Scientist: The target is an AlpA family phage regulatory protein from Methylobacterium: MSRLAHLNPDLARRCVLGTKDAAAFIGLSVPTLRRMKDRNSIPAPIRLSERRLGWRIGDLSDWLDGRAEGLDWDAVLASRANSNNRNA

The starting antibody Fv, numbered sequentially along each chain, is: VH: EVQLVESGGGLVQPGGSLRLSCAASGFTFRRSFMSWVRQAPGKGLEWVSLIMGQGFTRYADSVKGRFIISRDNSKNTLYLQMNSLRAEDTAVYYCARIDSSLAMDVWGQGTTVTVSS VL: DIQLTQSPSFLSASVGDRVTITCRASQGIIFVLAWYQQKPGKAPKLLIYGASTLASGVPSRFSGSGSGTEFKLTISSLQPEDFATYYCQQFSDDLLYTFGQGTRLEIK

Structure prediction before any mutation:
């Protein structure tokens, strides 16, 4: 595994928050989070169970950083794709 | 260089209040998760609280309902509002940065809180 | 709450000794097991994260191992500067941190 140098750097980003905690993390009300989810203006949730949705902290954090820079979520996703291809 | 500097400690009577501050420099504060950890005289480390975003917070049972962690990203400052203070809250209070591994990789020097009549 | 119990709580050893400190968790650790060193009057310093990864600048005589509920910190050849108190720490999916009670390592 030649890329072991970063085994733990992403643990915080992999944590999954339920709807209430995700709303609190990004500073929105739960109803506002649900509206933005329905409009696809925030990261798509992960289905944790039949009735439970979750959001990765890394996606929420990147979304917040994008908002601070005037980027929508699609632009943030494009930016992450470019970063992952740094060995072009 | 990355630095965390606590302030606001002091002597306070039981039932009183005190607000601690932690000034951060040398890193992108708004992207970091932050924590308070305390250590009573001659005792071990006790985790107090964390904040991961503006409203996402967690607290140790011993302080829940009495302490409020907060942050001001425009001032690069972490706060701990301590209310209804008790003698057992007497400790050195450290602020710490939580890195992407979820370990506390940077610590301040601590500020001393003494709760005594 | 996941509780961490360190053993021993106190250890007397000589320079050059190999020492091992054990951290036992009340439940399986999910995300984080870290080790910290603290000298009197100083803030803690991160030694190891992810159970076995050395933090930047930490000497190679320190190593960490373990998984599940049992973890160990080993110092392969004790140096004078290693006499300190050592703490393990966990973080799991309840999003709460817990420290072990500490292990004080003193010169024999």
């Amino acid at each position: 595994m030649s890329r072991l140098a970063h085994l733990n750097p992403d643990l915080a980003r992999r944590c999954v928050l339920g709807t209430k905690d995700a709303a609190a993390f990004i500073g929105l009300s739960v109803p506002t989070l649900r509206r933005m989810k329905d409009r696809n203006s925030i990261p798509a949730p992960i289905r944790l169970s039949e009735r439970r949705l979750g959001w990765r902290i890394g996606d929420l954090s990147d979304w917040l950083d994008g908002r601070a820079e005037g980027l929508d979520w699609d632009a943030v996703l494009a930016s992450r794709a470019n970063s992952n291809n740094r060995n072009a | 260089e990355v630095q965390l500097v606590e302030s606001g400690g002091g002597l306070v009577q039981p039932g009183g209040s005190l607000r601690l501050s932690c000034a951060a420099s040398g890193f992108t504060f708004r992207r970091s998760f932050m924590s308070w950890v305390r250590q009573a005289p001659g005792k071990g480390l006790e985790w107090v609280s964390l904040i991961m975003g503006q409203g996402f917070t967690r607290y140790a049972d011993s302080v829940k309902g009495r302490f409020i962690i907060s942050r001001d990203n425009s001032k690069n400052t972490l706060y701990l509002q301590m209310n209804s203070l008790r003698a057992e809250d007497t400790a050195v209070y450290y602020c710490a940065r939580i890195d992407s591994s979820l370990a506390m990789d940077v610590w301040g020097q601590g500020t001393t809180v003494t709760v005594s009549s | 709450d996941i509780q961490l119990t360190q053993s021993p709580s106190f250890l007397s050893a000589s320079v050059g000794d190999r020492v091992t400190i054990t951290c036992r968790a009340s439940q399986g650790i999910i995300f984080v097991l870290a080790w910290y060193q603290q000298k009197p009057g100083k803030a803690p310093k991160l030694l190891i994260y992810g159970a076995s990864t050395l933090a930047s600048g930490v000497p190679s005589r320190f190593s960490g191992s373990g998984s599940g509920t049992e973890f160990k910190l080993t110092i392969s050849s004790l140096q004078p500067e290693d006499f300190a108190t050592y703490y393990c720490q966990q973080f799991s999916d309840d999003l709460l941190y817990t420290f072990g009670q500490g292990t004080r390592l003193e010169i024999k």

All structures and binding outcomes here come from computational prediction, not measurement.

The first variant pairs heavy-chain S100→Y with light-chain G50→N. S100 hydrogen-bonds to the backbone of target P9, L11 and A12, while G50 has no steady contact. What happens?

Colleague: The modelled interaction gets weaker, with no reliable pose. Tyrosine may be too bulky so near the target backbone, though either substitution could be responsible.

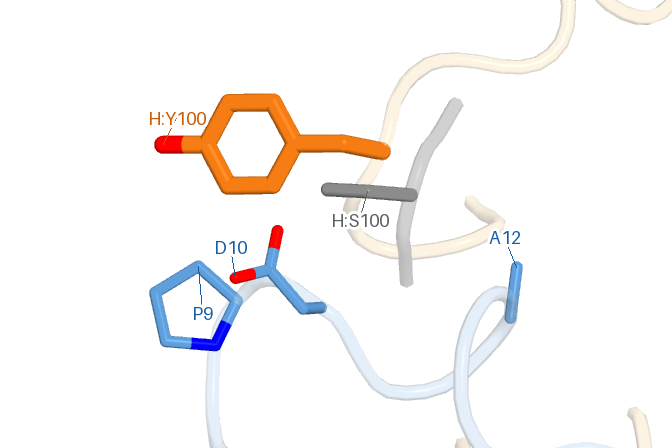
Heavy-chain S100→Y near target P9, D10 and A12, with the old side chain gray, the new one orange and target residues blue. Throughout, dashed lines are the polar contacts of just the one model drawn; the text counts only contacts that most of the models share.

Scientist: What about heavy-chain M52→L, where methionine packs against target F25?

Colleague: The modelled interface improves, making this the reference. Leucine still meets F25, although heavy-chain F33 loses target A12. A less flexible hydrophobic side chain may settle against the ring more readily.

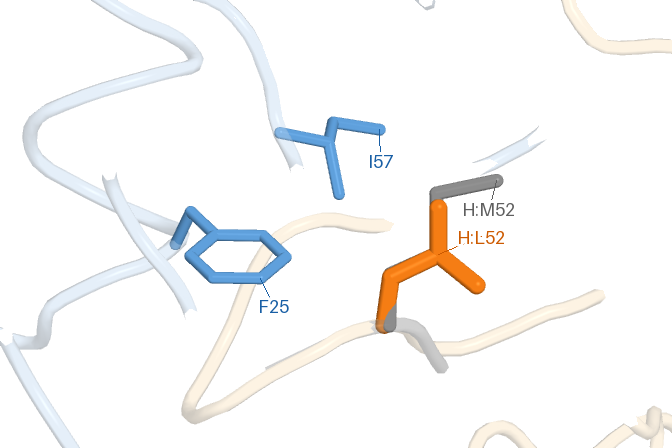
Heavy-chain M52→L with target F25 and I57.

Scientist: Heavy-chain R31 forms a salt bridge with target D65. How does R31→S fare?

Colleague: The modelled interaction is essentially unchanged, so the reference stays. Serine only grazes D65, but heavy-chain R30 gains a salt bridge to target E69 and heavy-chain Q54 packs against target L64, perhaps compensating.

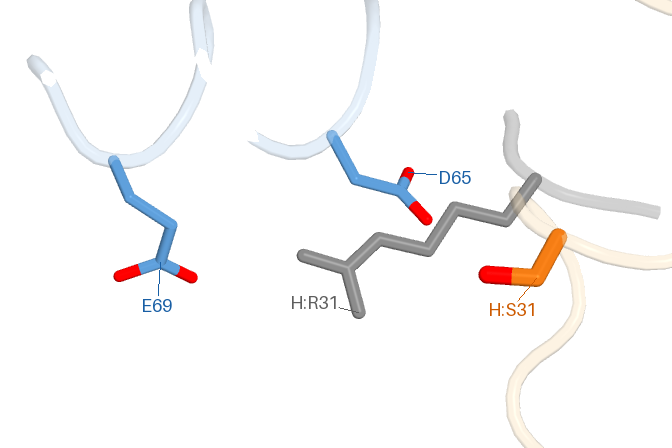
Heavy-chain R31→S with target D65 and E69.

Scientist: And heavy-chain G55→Y? The glycine makes a backbone hydrogen bond with target A24.

Colleague: The modelled interface deteriorates, and no dependable pose emerges. A rigid aromatic ring may be hard to accommodate where the two backbones meet.

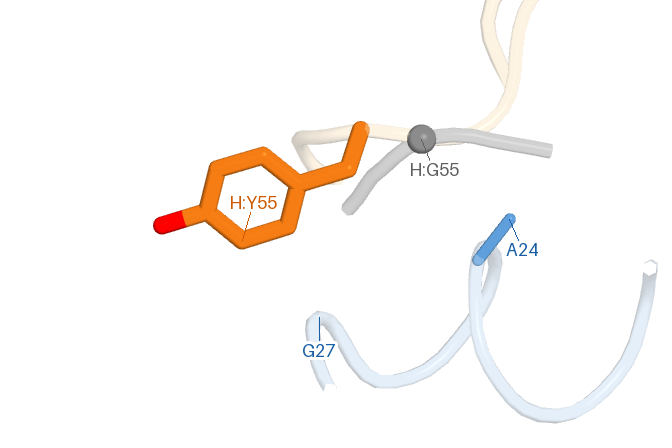
Heavy-chain G55→Y with target A24 and G27.

Scientist: Take heavy-chain L102→F with light-chain I29→N. L102 rests on target L11 and A12, and I29 has no consistent contact.

Colleague: The modelled interaction gets stronger, and both carry forward. The pose shifts: F102 packs on A12, joined by light-chain F31 and F91, and heavy-chain R31 pairs with target E69. N29 stays off the target. Aromatic rings may cover the small alanine well, but the substitutions' contributions can't be separated.

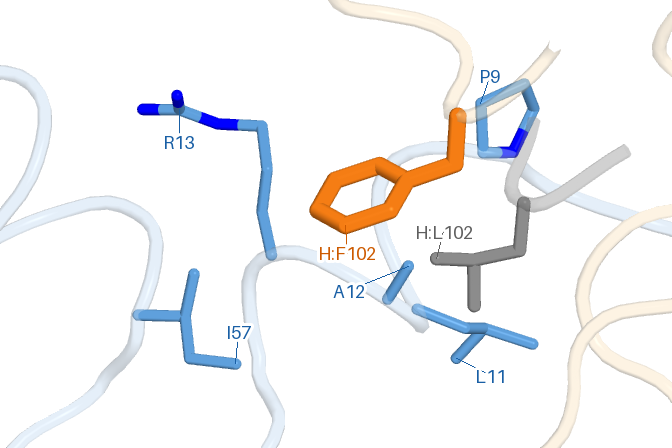
Heavy-chain L102→F with target P9, L11, A12, R13 and I57.

Scientist: What of heavy-chain F33→I plus light-chain L95→Y? They currently contact target F25 and C15, respectively.

Colleague: The modelled interface deteriorates sharply, leaving no trustworthy pose. Isoleucine may not replace the ring's fit against F25, or tyrosine may crowd C15.

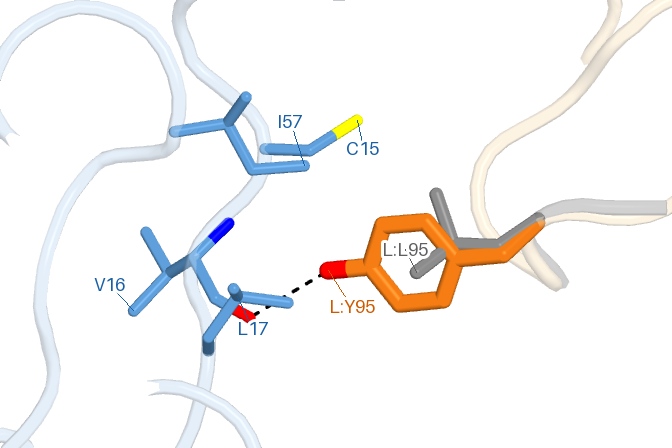
Light-chain L95→Y with target C15, V16, L17 and I57.

Scientist: Consider heavy-chain Q54→N and S101→V. Q54 bonds backbone to backbone with target F25 and packs against I26 and L64. S101 holds no steady contact.

Colleague: This gives a much weaker modelled interaction and an uncertain pose. The shorter asparagine may fall short of that hydrophobic pair, and branched valine could also disturb its own loop.

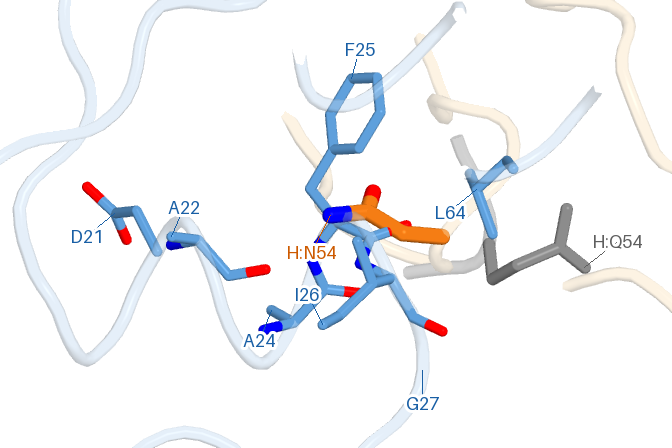
Heavy-chain Q54→N, laid onto the earlier design's pose, with target A24, F25, I26, G27 and L64.

Scientist: Heavy-chain F33 and L52 both lie against target F25. What do F33→Y and L52→N do together?

Colleague: They weaken the modelled interaction greatly, and the antibody can't be placed with confidence. Both add polar groups beside a hydrophobic ring, where burial without hydrogen-bond partners is probably costly.

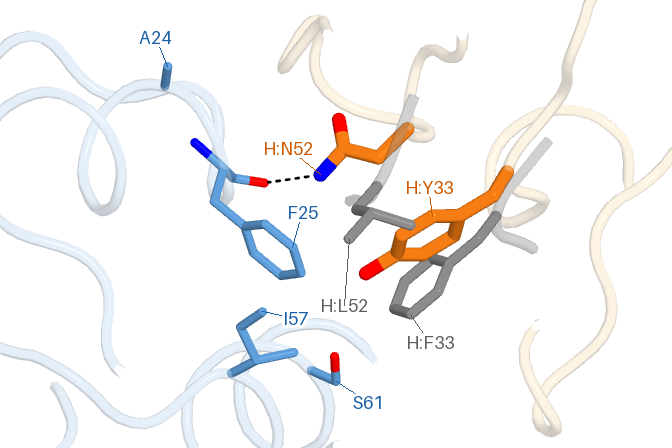
Heavy-chain F33→Y and L52→N with target A24, F25, I57 and S61.

Scientist: How about heavy-chain F56→L with S100→N? F56 packs on target L17, D21 and F25, while S100 has no stable contact in the current reference.

Colleague: The modelled interface improves, and this becomes the reference. In a shifted pose, L56 keeps those partners and adds packing and a backbone hydrogen bond with target A24. N100 bonds to the backbone of target L11 and A12. Heavy-chain F102 gains target C15, while light-chain F31 and F91 leave A12 and light-chain L95 loosens from C15. The added backbone bonds may outweigh those losses.

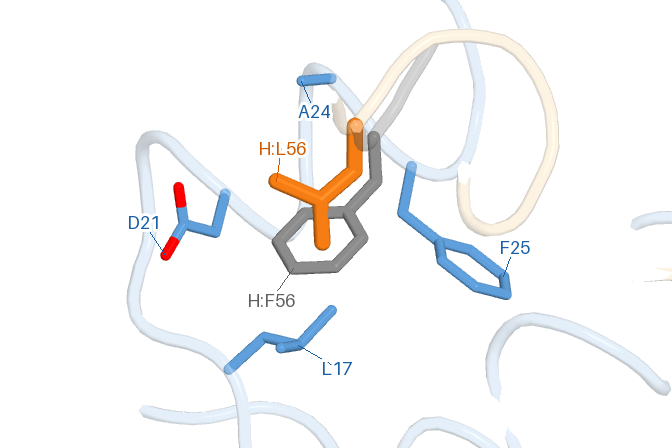
Heavy-chain F56→L with target L17, D21, A24 and F25.

Scientist: Now heavy-chain R31→Y with light-chain L95→R. R31 has its salt bridge to target D65, and L95 just brushes target C15 and L17.

Colleague: The modelled interaction gets weaker. Y31 packs against D65 without pairing charges, and R95 hydrogen-bonds to the backbone of target V16. Since serine was tolerated at 31, the lost bridge alone is a poor explanation. Tyrosine's bulk or arginine's charge near hydrophobic residues may matter.

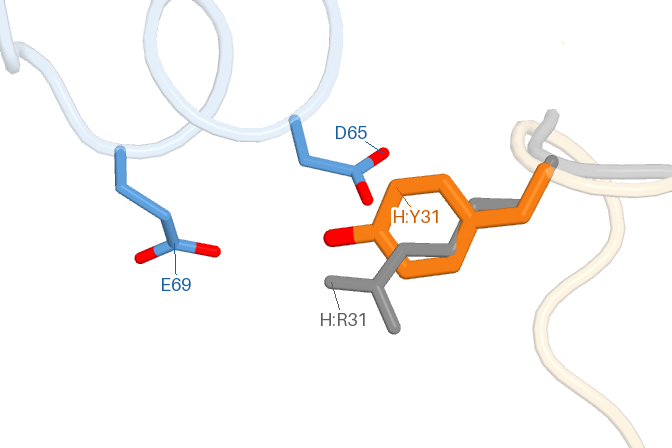
Heavy-chain R31→Y with target D65 and E69.

Scientist: What follows from heavy-chain L52→V and light-chain F31→D? The old residues touch target F25 and L11, respectively.

Colleague: A large deterioration of the modelled interface. The pose moves, and although V52 still meets F25, D31 has no lasting contact. A carboxylate is a poor partner for leucine, and the shorter valine may also fit less snugly.

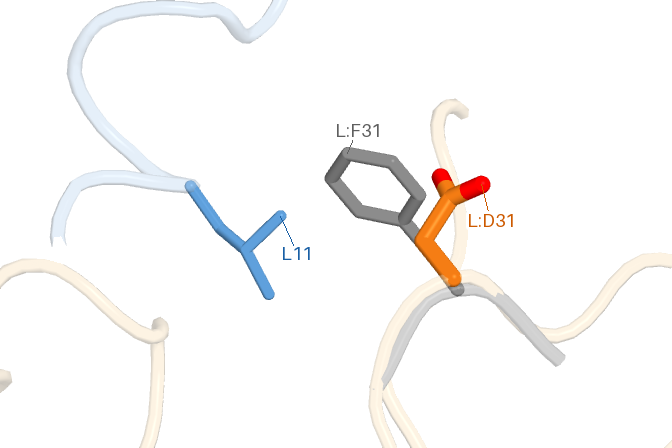
Light-chain F31→D with target L11.

Scientist: And heavy-chain L52→W with L56→V? Both leucines contact target F25, and L56 also packs on L17, D21 and A24, with a backbone bond to A24.

Colleague: The modelled interaction gets far weaker. W52 reaches F25 and target I57, and heavy-chain Q54 and F102 gain contacts, but V56 loses L17 and the backbone bond. Tryptophan may crowd the site while valine underfills it, so extra contacts needn't mean a better fit.

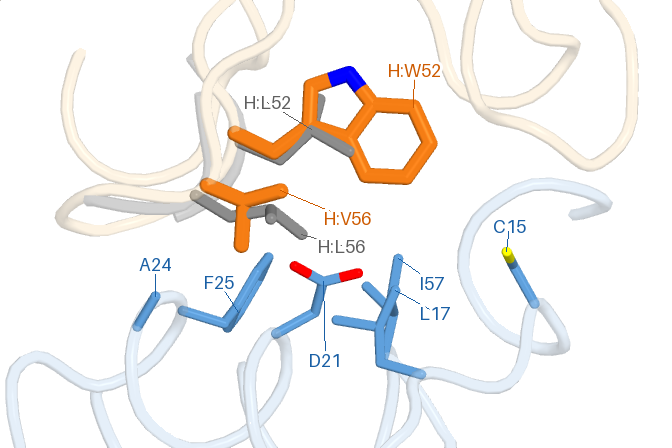
Heavy-chain L52→W and L56→V with target L17, D21, A24, F25 and I57.

Scientist: Suppose we combine heavy-chain Q54→P and G55→R. Their backbones bond to target F25 and A24, respectively, and Q54 also packs on I26 and L64.

Colleague: The modelled interface deteriorates. R55 keeps the A24 bond, packs on A24 and target G27, and bonds to the G27 backbone, while light-chain L95 gains target L17. P54, however, packs only on G27. Proline has no backbone NH to donate, and losing glutamine's contacts is the likely cost.

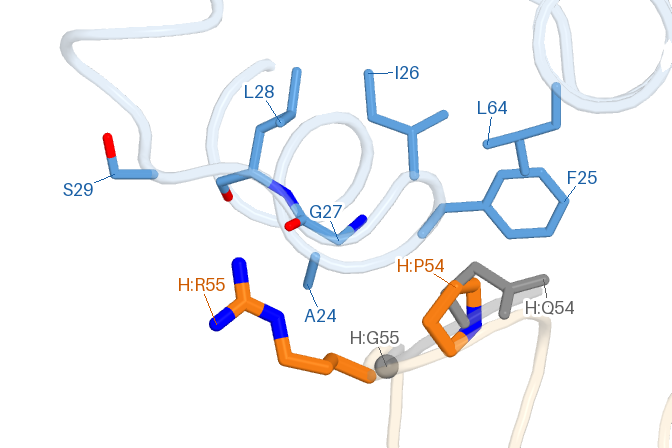
Heavy-chain Q54→P and G55→R with target A24, F25, I26, G27 and L64.

Scientist: What about heavy-chain S32→A and S101→N? S32 has no regular contact, and S101 now hydrogen-bonds to the backbone of target P9.

Colleague: A stronger modelled interaction makes this the new reference. Heavy-chain A32 stays off the target, and N101 only skims target P9, D10 and L11. The contacts don't explain the gain.

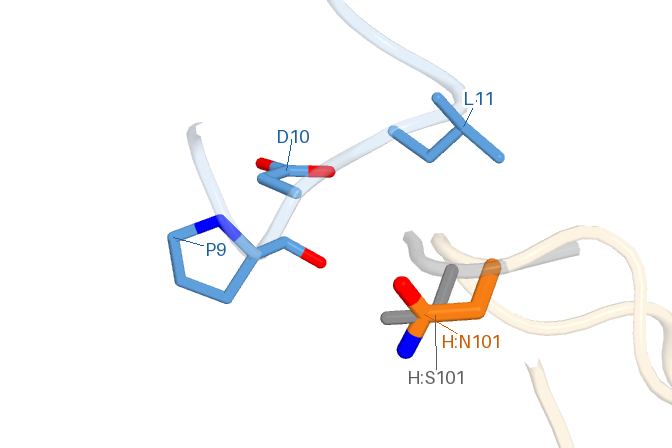
Heavy-chain S101→N with target P9, D10 and L11.

Scientist: How does heavy-chain G55→R do alongside R31→K? G55 has its backbone bond to target A24, and R31 packs against and pairs with target D65.

Colleague: The modelled interface holds about level, so neither is kept. K31 preserves the salt bridge. R55 retains the A24 bond, packs on A24 and target G27, and bonds to the backbone of target L28. Heavy-chain Q54 gains packing, but heavy-chain L56 loses its A24 bond. Arginine seems tolerable here, which points to proline as the earlier problem.

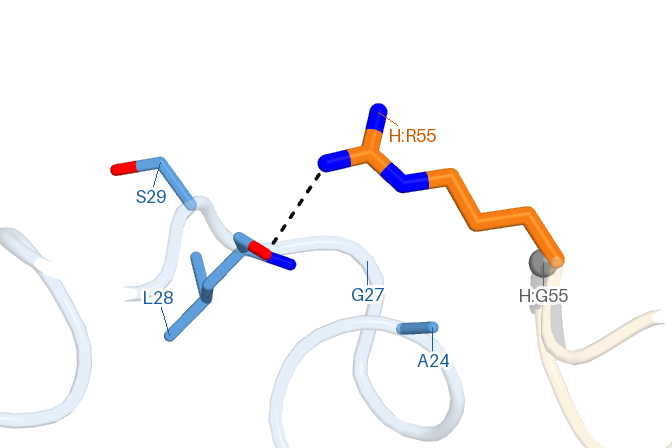
Heavy-chain G55→R with target A24, G27, L28 and S29.

Scientist: And heavy-chain R31→K with light-chain T53→S? R31 pairs with target D65 as before, and T53 has no steady partner.

Colleague: Again the modelled interaction hardly changes, and the reference stands. Lysine keeps the bridge and S53 stays off the target, suggesting either positive side chain can serve D65.

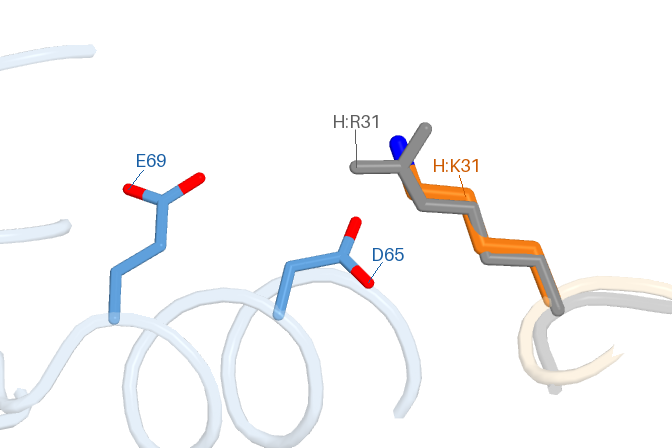
Heavy-chain R31→K with target D65 and E69.

Scientist: Which design comes out best overall?

Colleague: The one carrying heavy-chain S32→A, M52→L, F56→L, S100→N, S101→N and L102→F, plus light-chain I29→N. Its modelled interface is confidently placed and far better than the starting one.

Its sequence is: VH: EVQLVESGGGLVQPGGSLRLSCAASGFTFRRAFMSWVRQAPGKGLEWVSLILGQGLTRYADSVKGRFIISRDNSKNTLYLQMNSLRAEDTAVYYCARIDNNFAMDVWGQGTTVTVSS VL: DIQLTQSPSFLSASVGDRVTITCRASQGNIFVLAWYQQKPGKAPKLLIYGASTLASGVPSRFSGSGSGTEFKLTISSLQPEDFATYYCQQFSDDLLYTFGQGTRLEIK

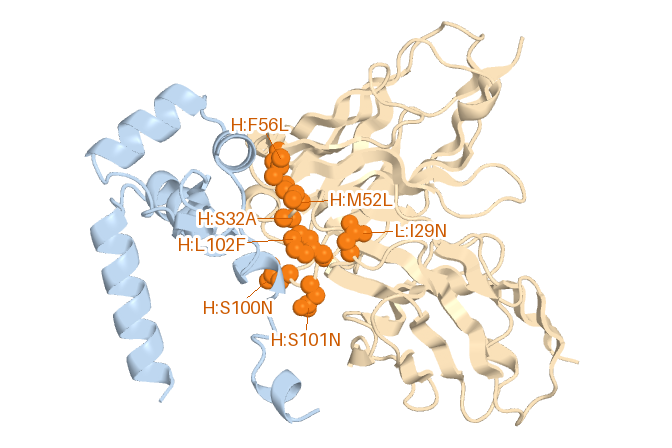
The whole final complex, with the target pale blue, the binder pale orange and side chains that differ from the start as orange spheres.

Scientist: What does this target want from a binder?

Colleague: The predictions favor well-fitted hydrophobic side chains around target F25: phenylalanine at heavy-chain 33 and leucines at 52 and 56. Heavy-chain Q54, G55 and L56 add backbone bonds to target F25 and A24, with the glutamine reaching I26 and L64. Around target L11, A12 and C15, they favor heavy-chain N100 for backbone bonding, and heavy-chain F102 and light-chain F31 for packing. Positive side chains meet the target's acids, heavy-chain R30 and R31 at D65 and R58 at D21, though 31 also accepts lysine or serine.

They disfavor tyrosine at heavy-chain 55. With less certainty, because these came in pairs, they also argue against polar or ill-sized residues around target F25, proline or asparagine at heavy-chain 54, tyrosine at heavy-chain 31 or 100, and a negative charge facing target L11.